Q: What is the target?

A: It is SecB from Bacillota, a preprotein translocase subunit.

Q: The target sequence is MKEAKVTIGATNIKTFKYENSFAAKQGDPLKMAVKTQMAVRLNPEAPTTAMVLVKFETSDEEKKIMAMELETVTPVSVSTFVDNLDDVIKKKYFPQIMMAVNEKIRIASTVVGLNIQTPPVTFMYTEDAE

The starting binder, a 69-residue minibinder, is NNDDDHILVQLESVEESDDDYIIYRFRFPGGSAIIRLNKDDGIIEQDLTIKNPNDFYLFLLFFDYLKLQ

Modelled complex:
């Protein structure tokens, strides 16, 4: 019986980089490429621990309006040894870690003067299935 | 009216592309977002199209969706 308990620690910002040209144009569609990567670093001296790094970056190189880069670290521990702990973290705990990263992105955006209005979002699902 | 405070986001599809990717397609009045999640390495790539640059915060909508899971 596997009884491993996973503890997700606090997420902290490791790096933050931001550039804004303030050249946004009304009415023109803005295409942004957003990339988020998660990497898990195992600790050979403490194999029941890991460090999760998430790198978030945006670009709008064509229009050069805004670019943001943020990297976070999140410590993770398990109560007992787990084979392929990096895969377990990536596949089972990805949403929880990304929620914490999202909060840091929102805070960092506000700090740099972006007036982020976050109106309520309602999700709707397409019912048409074959 | 009061409904102007809500953004209605339609999840148009969730598709598994090959064995490695999940593709989410969202549409909303001011644009669209395509999210590709790589199941093996956790990389998320988004193509966000918005008509109003002030709506760029909608790159976060996928994570708002995940909160509902």
């Amino acid at each position: 019986m596997k009884e491993a308990k996973v503890t997700i620690g606090a997420t902290n910002i490791k790096t933050f980089k931001y550039e804004n040209s303030f050249a946004a144009k009304q009415g023109d569609p803005l295409k942004m490429a957003v990339k988020t990567q998660m990497a898990v670093r195992l600790n050979p001296e403490a194999p029941t621990t890991a460090m999760v790094l998430v790198k978030f970056e945006t670009s709008d190189e064509e229009k050069k309006i805004m670019a943001m880069e943020l990297e976070t670290v999140t410590p993770v521990s398990v109560s007992t040894f787990v084979d392929n702990l990096d895969d377990v973290i990536k596949k089972k705990y990805f949403p929880q870690i990304m929620m914490a990263v999202n909060e840091k992105i929102r805070i960092a955006s506000t700090v740099v003067g972006l007036n982020i209005q976050t109106p309520p979002v309602t999700f709707m699902y397409t019912e048409d299935a074959e | 009216n009061n409904d102007d405070d809500h953004i209605l986001v339609q999840l148009e599809s969730v598709e598994e592309s090959d064995d490695d990717y999940i593709i989410y397609r969202f549409r909303f009045p001011g644009g669209s977002a395509i999210i590709r999640l790589n199941k093996d390495d956790g990389i998320i790539e988004q193509d966000l199209t918005i008509k109003n640059p002030n709506d760029f915060y909608l790159f976060l909508l996928f994570f708002d969706y995940l909160k509902l899971q």

What is the site like?

A: It offers two strand edges, around target V34 and F123, and a largely hydrophobic helix face running from F94 to R106. The binder pairs its first and fourth strands with those edges and lays its helix between them. All structures and binding outcomes here come from prediction, not laboratory measurement.

Q: Take L11M+F26K. Binder L11 pairs with the target strand and rests on Y125, while binder F26 meets target F123.

A: This is predicted to be tolerated, and the start remains the running best. M11 keeps the pairing and reaches target F123, perhaps compensating for K26, which only grazes Y125.

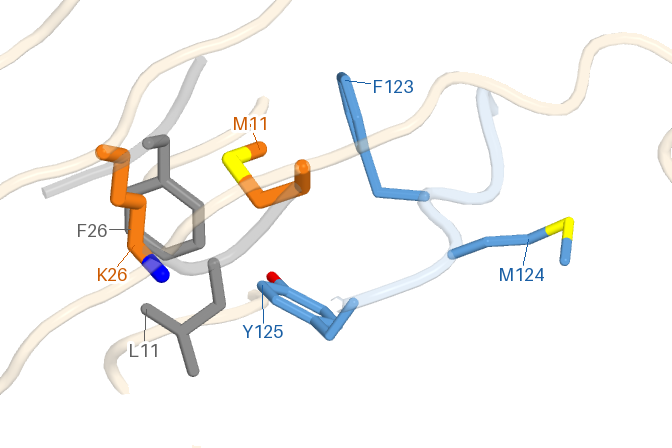
L11M+F26K near target F123, M124 and Y125, with the old binder overlaid on the new pose, old side chains gray, new ones orange and target residues blue. The close-ups each come from a single predicted structure, whose polar contacts are dashed; the description keeps to bonds found in a majority of the models.

Q: What about D5W? This binder loop residue skims target P119 and P120.

A: The edit is predicted to be tolerated but is not kept. Tryptophan settles against target P119, apparently too peripheral a contact to matter.

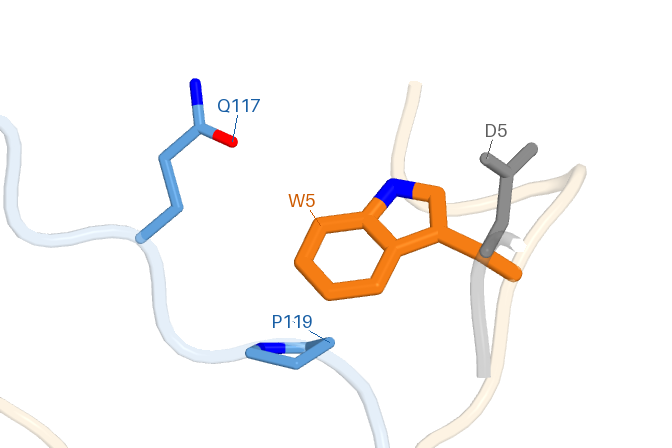
D5W beside target Q117 and P119.

Q: In the binder helix, L61 brushes target F123, and F63 lies against M98 and N102. How does L61Y+F63Q fare?

A: It is predicted to be advantageous and becomes the running best. Y61 covers target V121 and F123 and hydrogen-bonds to the P119 backbone, while Q63 hydrogen-bonds to T36 and N102. Both plausibly satisfy polar groups within a greasy interface, though their contributions cannot be separated.

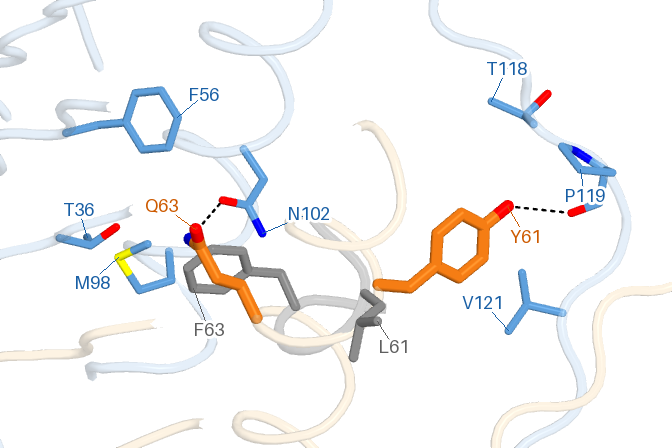
L61Y+F63Q among target T36, N102, P119 and V121.

Q: And Y57M, where the binder helix leans on target I116 and P119?

A: That is predicted to be damaging, so tyrosine stays. Methionine touches target S109 and I116 but loses P119. A flexible chain probably fits this loop less well than a flat ring.

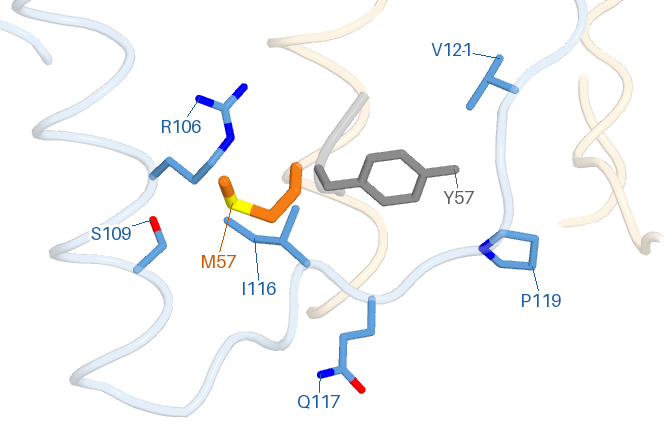
Y57M near target S109, I116 and P119.

Q: Consider L8M+L60D+Y61K. Binder L8 contacts target T122 and M124, L60 contacts N102, I105 and R106, and Y61 covers V121 and F123.

A: The design is predicted to be severely damaging and is discarded. No reliable binding arrangement emerges. Burying aspartate beside target I105 would be costly, making L60D a suspect, but it is not isolated.

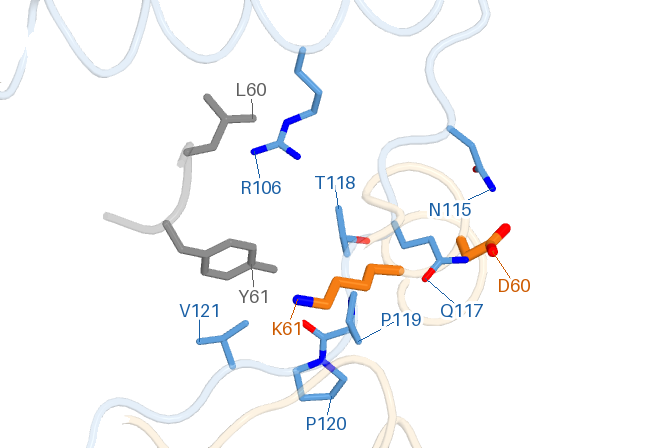
L60D and Y61K, overlaid on the earlier pose, near target R106, P119 and V121.

Q: What of L48V+I50V? These fourth-strand binder residues pair with target M32 and L30, and I50 also leans on L30.

A: The pair is predicted to be damaging and is dropped. The binder's placement becomes uncertain, so it is only a guess that shorter side chains leave this end underfilled.

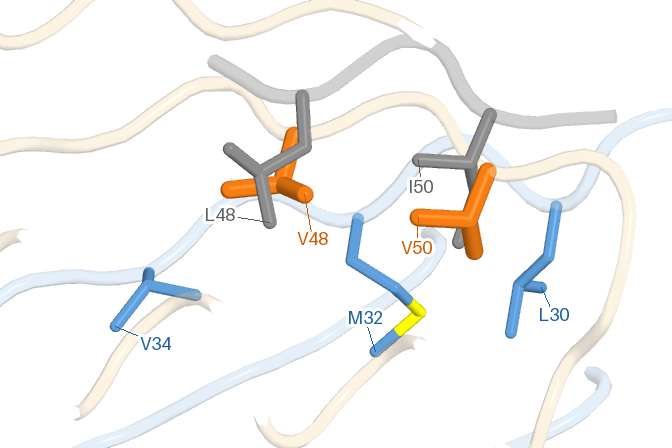
L48V+I50V beside target L30, M32 and V34.

Q: How about D5H+L48M? Binder D5 skims target P119 and P120, and L48 pairs with M32.

A: It is predicted to be damaging, leaving the running best unchanged. H5 meets target P119, M48 keeps the pairing, and binder E45 gains a salt bridge to target K35. These contacts do not explain the loss.

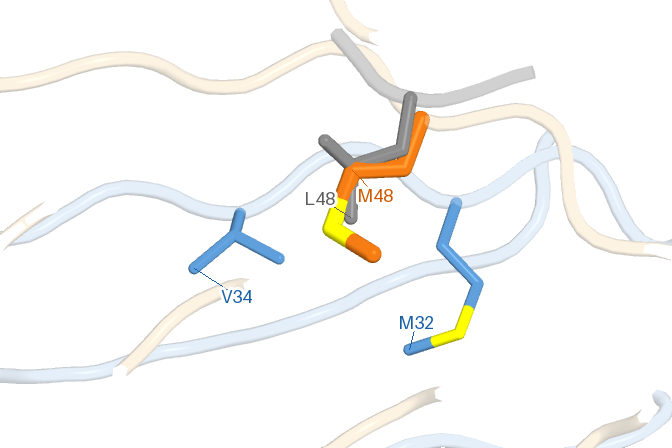
L48M near target M32 and V34.

Q: Binder K67, late in the helix, rests against target P95. What does K67A do?

A: The edit is predicted to be advantageous and joins the running best. Alanine only lightly touches target F94, P95 and M98, while binder F56 gains target I65 and binder L60 gains I116. Removing a long, charged chain from a hydrophobic patch may let the helix seat better.

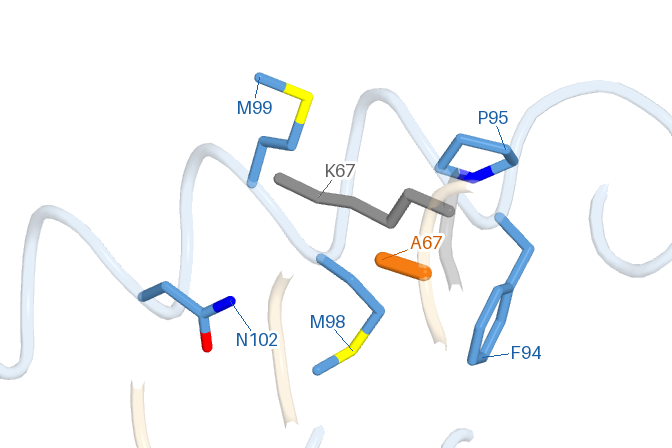
K67A facing target F94, P95 and M98.

Q: Take F26Y+L58K. Binder F26 contacts target F123, and binder L58 grazes V121.

A: This is predicted to be strongly damaging and is set aside. The complex has no dependable pose. Since position 26 accepted lysine earlier, a charge at 58 may be disturbing the binder's own packing, though the added hydroxyl could also be responsible.

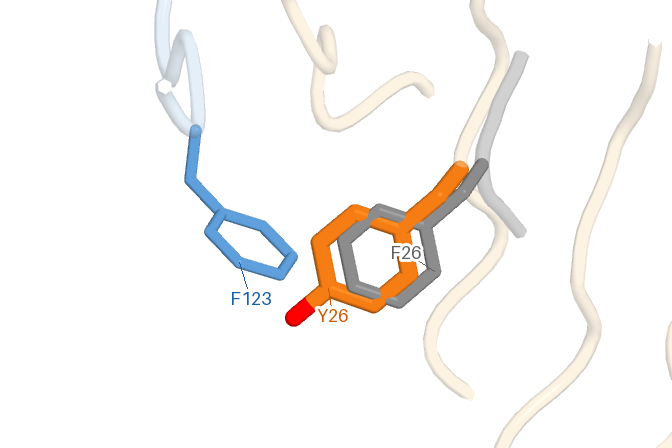
F26Y, overlaid on the earlier pose, beside target F123.

Q: And L60I+Y65A+A67V? Binder L60 meets target I105, R106 and I116, Y65 meets F123, and A67 skims the patch around P95.

A: Together they are predicted to be highly damaging, and none is kept. The binder shifts pose: I60 meets target F56, I105 and T118, while A65 and V67 only brush M32 and N115. Losing a ring and adding beta-branched residues, which helices disfavor, could both contribute.

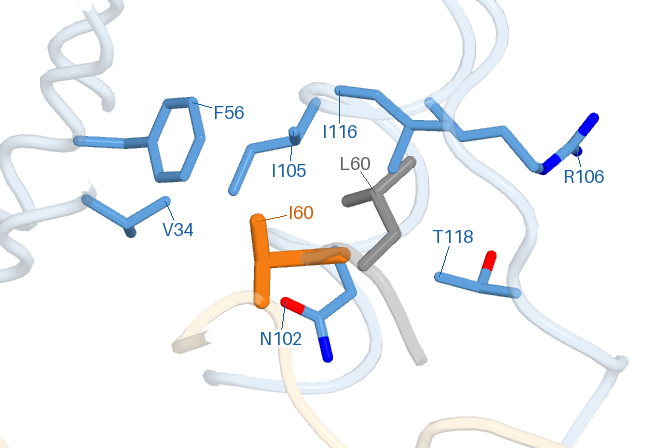
L60I near target F56, I105 and T118.

Q: What about L11M+I44V+D64E? Binder L11 and I44 pair with target M124 and T36 and touch Y125 and F94, respectively. Binder D64 hydrogen-bonds to target N102 and forms a salt bridge with R106.

A: The combination is predicted to be tolerated, without replacing the running best. M11 adds backbone bonding to target T126, V44 keeps the old contacts, and E64 trades its polar partners for M99. Gains and losses may cancel.

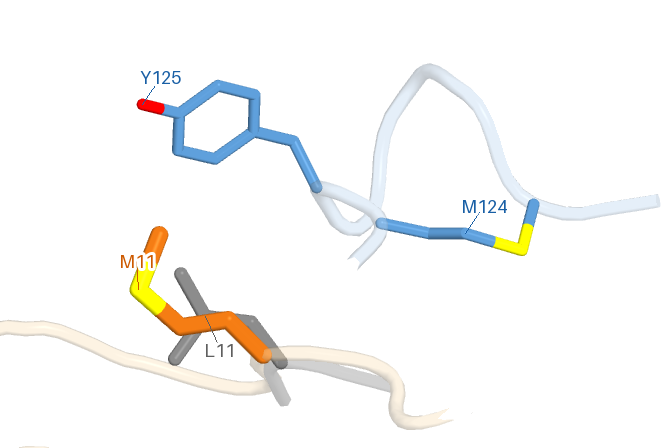
L11M beside target M124 and Y125.

Q: Binder Y57 now lies against target I116 and Q117. What happens with Y57F?

A: It is predicted to be tolerated, and tyrosine is retained. Phenylalanine contacts target T118 instead. Alongside the methionine result, this suggests the ring matters more than the hydroxyl.

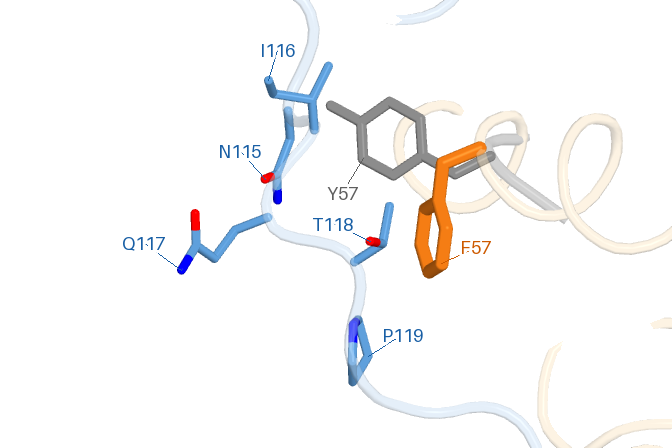
Y57F near target I116, Q117 and T118.

Q: What of G42L? This glycine in the binder's fourth strand has only faint contact with target T36, Q37, M38 and F94.

A: The edit is predicted to be tolerated and is not adopted. Leucine pairs with the target M38 backbone and nestles against M38, K90 and F94. Binder L60 loses target I116, which may offset that.

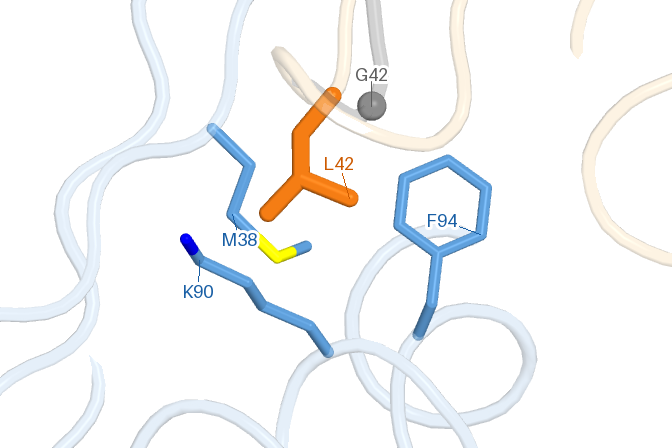
G42L among target M38, K90 and F94.

Q: And Q46I, where the binder both pairs with and leans on target V34?

A: Here the change is predicted to be damaging, so glutamine stays. Isoleucine keeps the backbone pairing but loses the side-chain contact. Binder F56 also loses target I65, and binder D64 its salt bridge to R106, suggesting a subtle shift in seating.

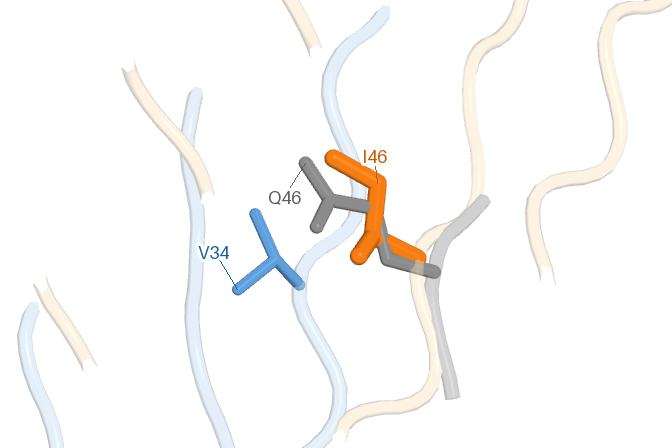
Q46I beside target V34.

Q: Consider Q46I+I50F+Y61K. Binder Q46 contacts target V34, I50 contacts L30, and Y61 covers V121 and F123.

A: This design is predicted to be tolerated, and the running best stands. I46 keeps its pairing, F50 reaches target I65 as well as L30, and K61 lies along T118 and V121. The larger ring at 50 may compensate for losses elsewhere. Lysine at 61 evidently can be accommodated.

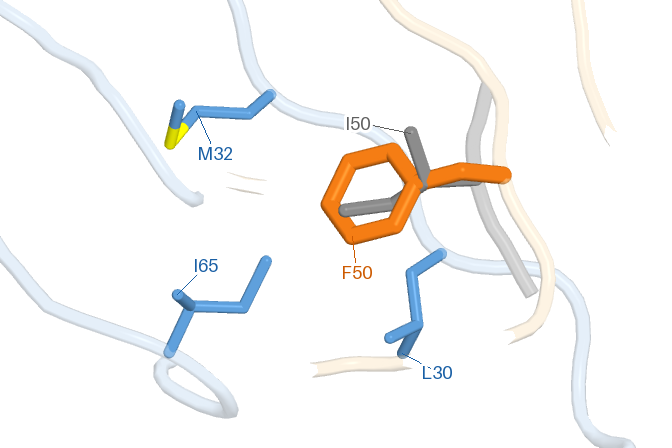
I50F near target L30, M32 and I65.

Q: How does G42L+K51R+D64E fare? Binder G42 skims target M38 and F94, loop residue K51 grazes D28 and P29, and D64 bonds to N102 and R106.

A: It is predicted to be advantageous, and all three edits enter the running best. L42 again engages target M38, K90 and F94, R51 hydrogen-bonds to the G27 backbone, and E64 rests on M99. This time binder L60 keeps target I116. Securing both ends of the fourth strand may help, but G42L alone was neutral and K51R is never isolated.

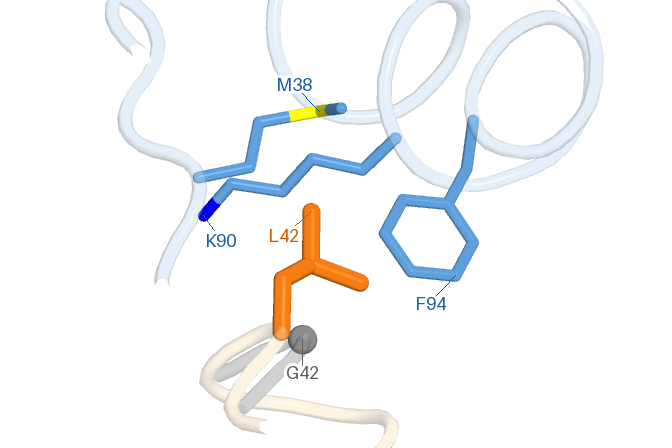
G42L against target M38, K90 and F94.

Q: What about E12L+Q46I? Binder E12 brushes target T126, and Q46 sits against V34.

A: The pair is predicted to be tolerated but is not carried forward. L12 finds no lasting partner, and I46 keeps only its backbone pairing. The contacts do not show why Q46I costs less here than alone.

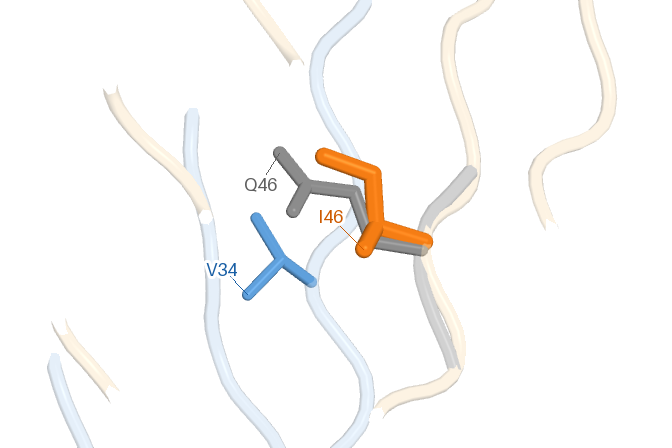
Q46I next to target V34.

Q: Take L42G+L60F+A67K. Binder L42 engages target M38, K90 and F94, L60 spans N102, I105, R106 and I116, and A67 touches M98.

A: This is predicted to be severely damaging and is rejected. G42 only grazes target T36, F60 retains just N102 and I105, and K67 returns to P95. Two adopted edits are undone and the ring may fit poorly, so the blame cannot be placed on one change.

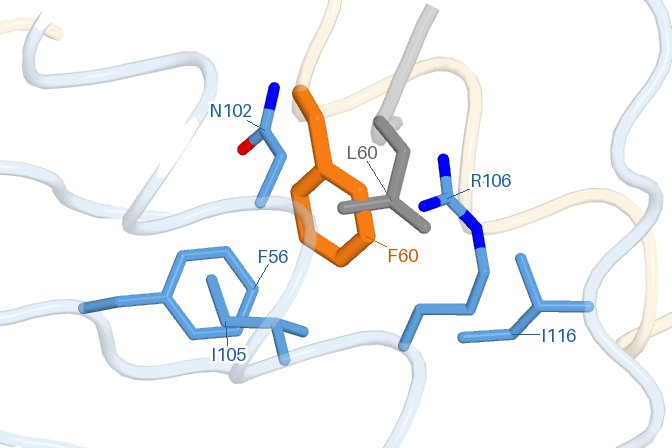
L60F among target N102, I105, R106 and I116.

Q: Which design is best overall?

A: The one carrying G42L+K51R+L61Y+F63Q+D64E+K67A. It is predicted to bind far better than the start, with a confidently modelled interface.

Its sequence is NNDDDHILVQLESVEESDDDYIIYRFRFPGGSAIIRLNKDDLIIEQDLTIRNPNDFYLFLYFQEYLALQ

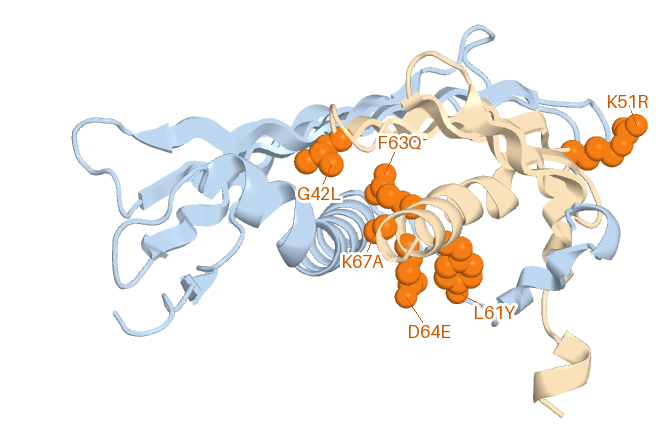
The whole final complex, with the target pale blue, the binder pale orange and side chains that differ from the start as orange spheres.

Q: What does this target want from a binder?

A: The predictions favor backbone pairing along both target edges, through binder residues 7 to 11 and 42 to 50, with a mostly hydrophobic helix between them. In that helix, binder F56 and F59 supply nonpolar bulk, position 57 prefers an aromatic ring, and leucine suits position 60, facing target I105. Tyrosine at 61 and glutamine at 63 together add hydrogen bonds, and small alanine suits 67. Binder L42, R51 and E64 are favored as a set.

The predictions argue against methionine at binder position 57, lysine at 67, isoleucine at 46 on its own, and shortening 48 and 50 together. Every design replacing L60 fares much worse, as does F26Y+L58K, although these all involve several edits. Extra contact at the rim, as with D5W, brings no predicted gain by itself.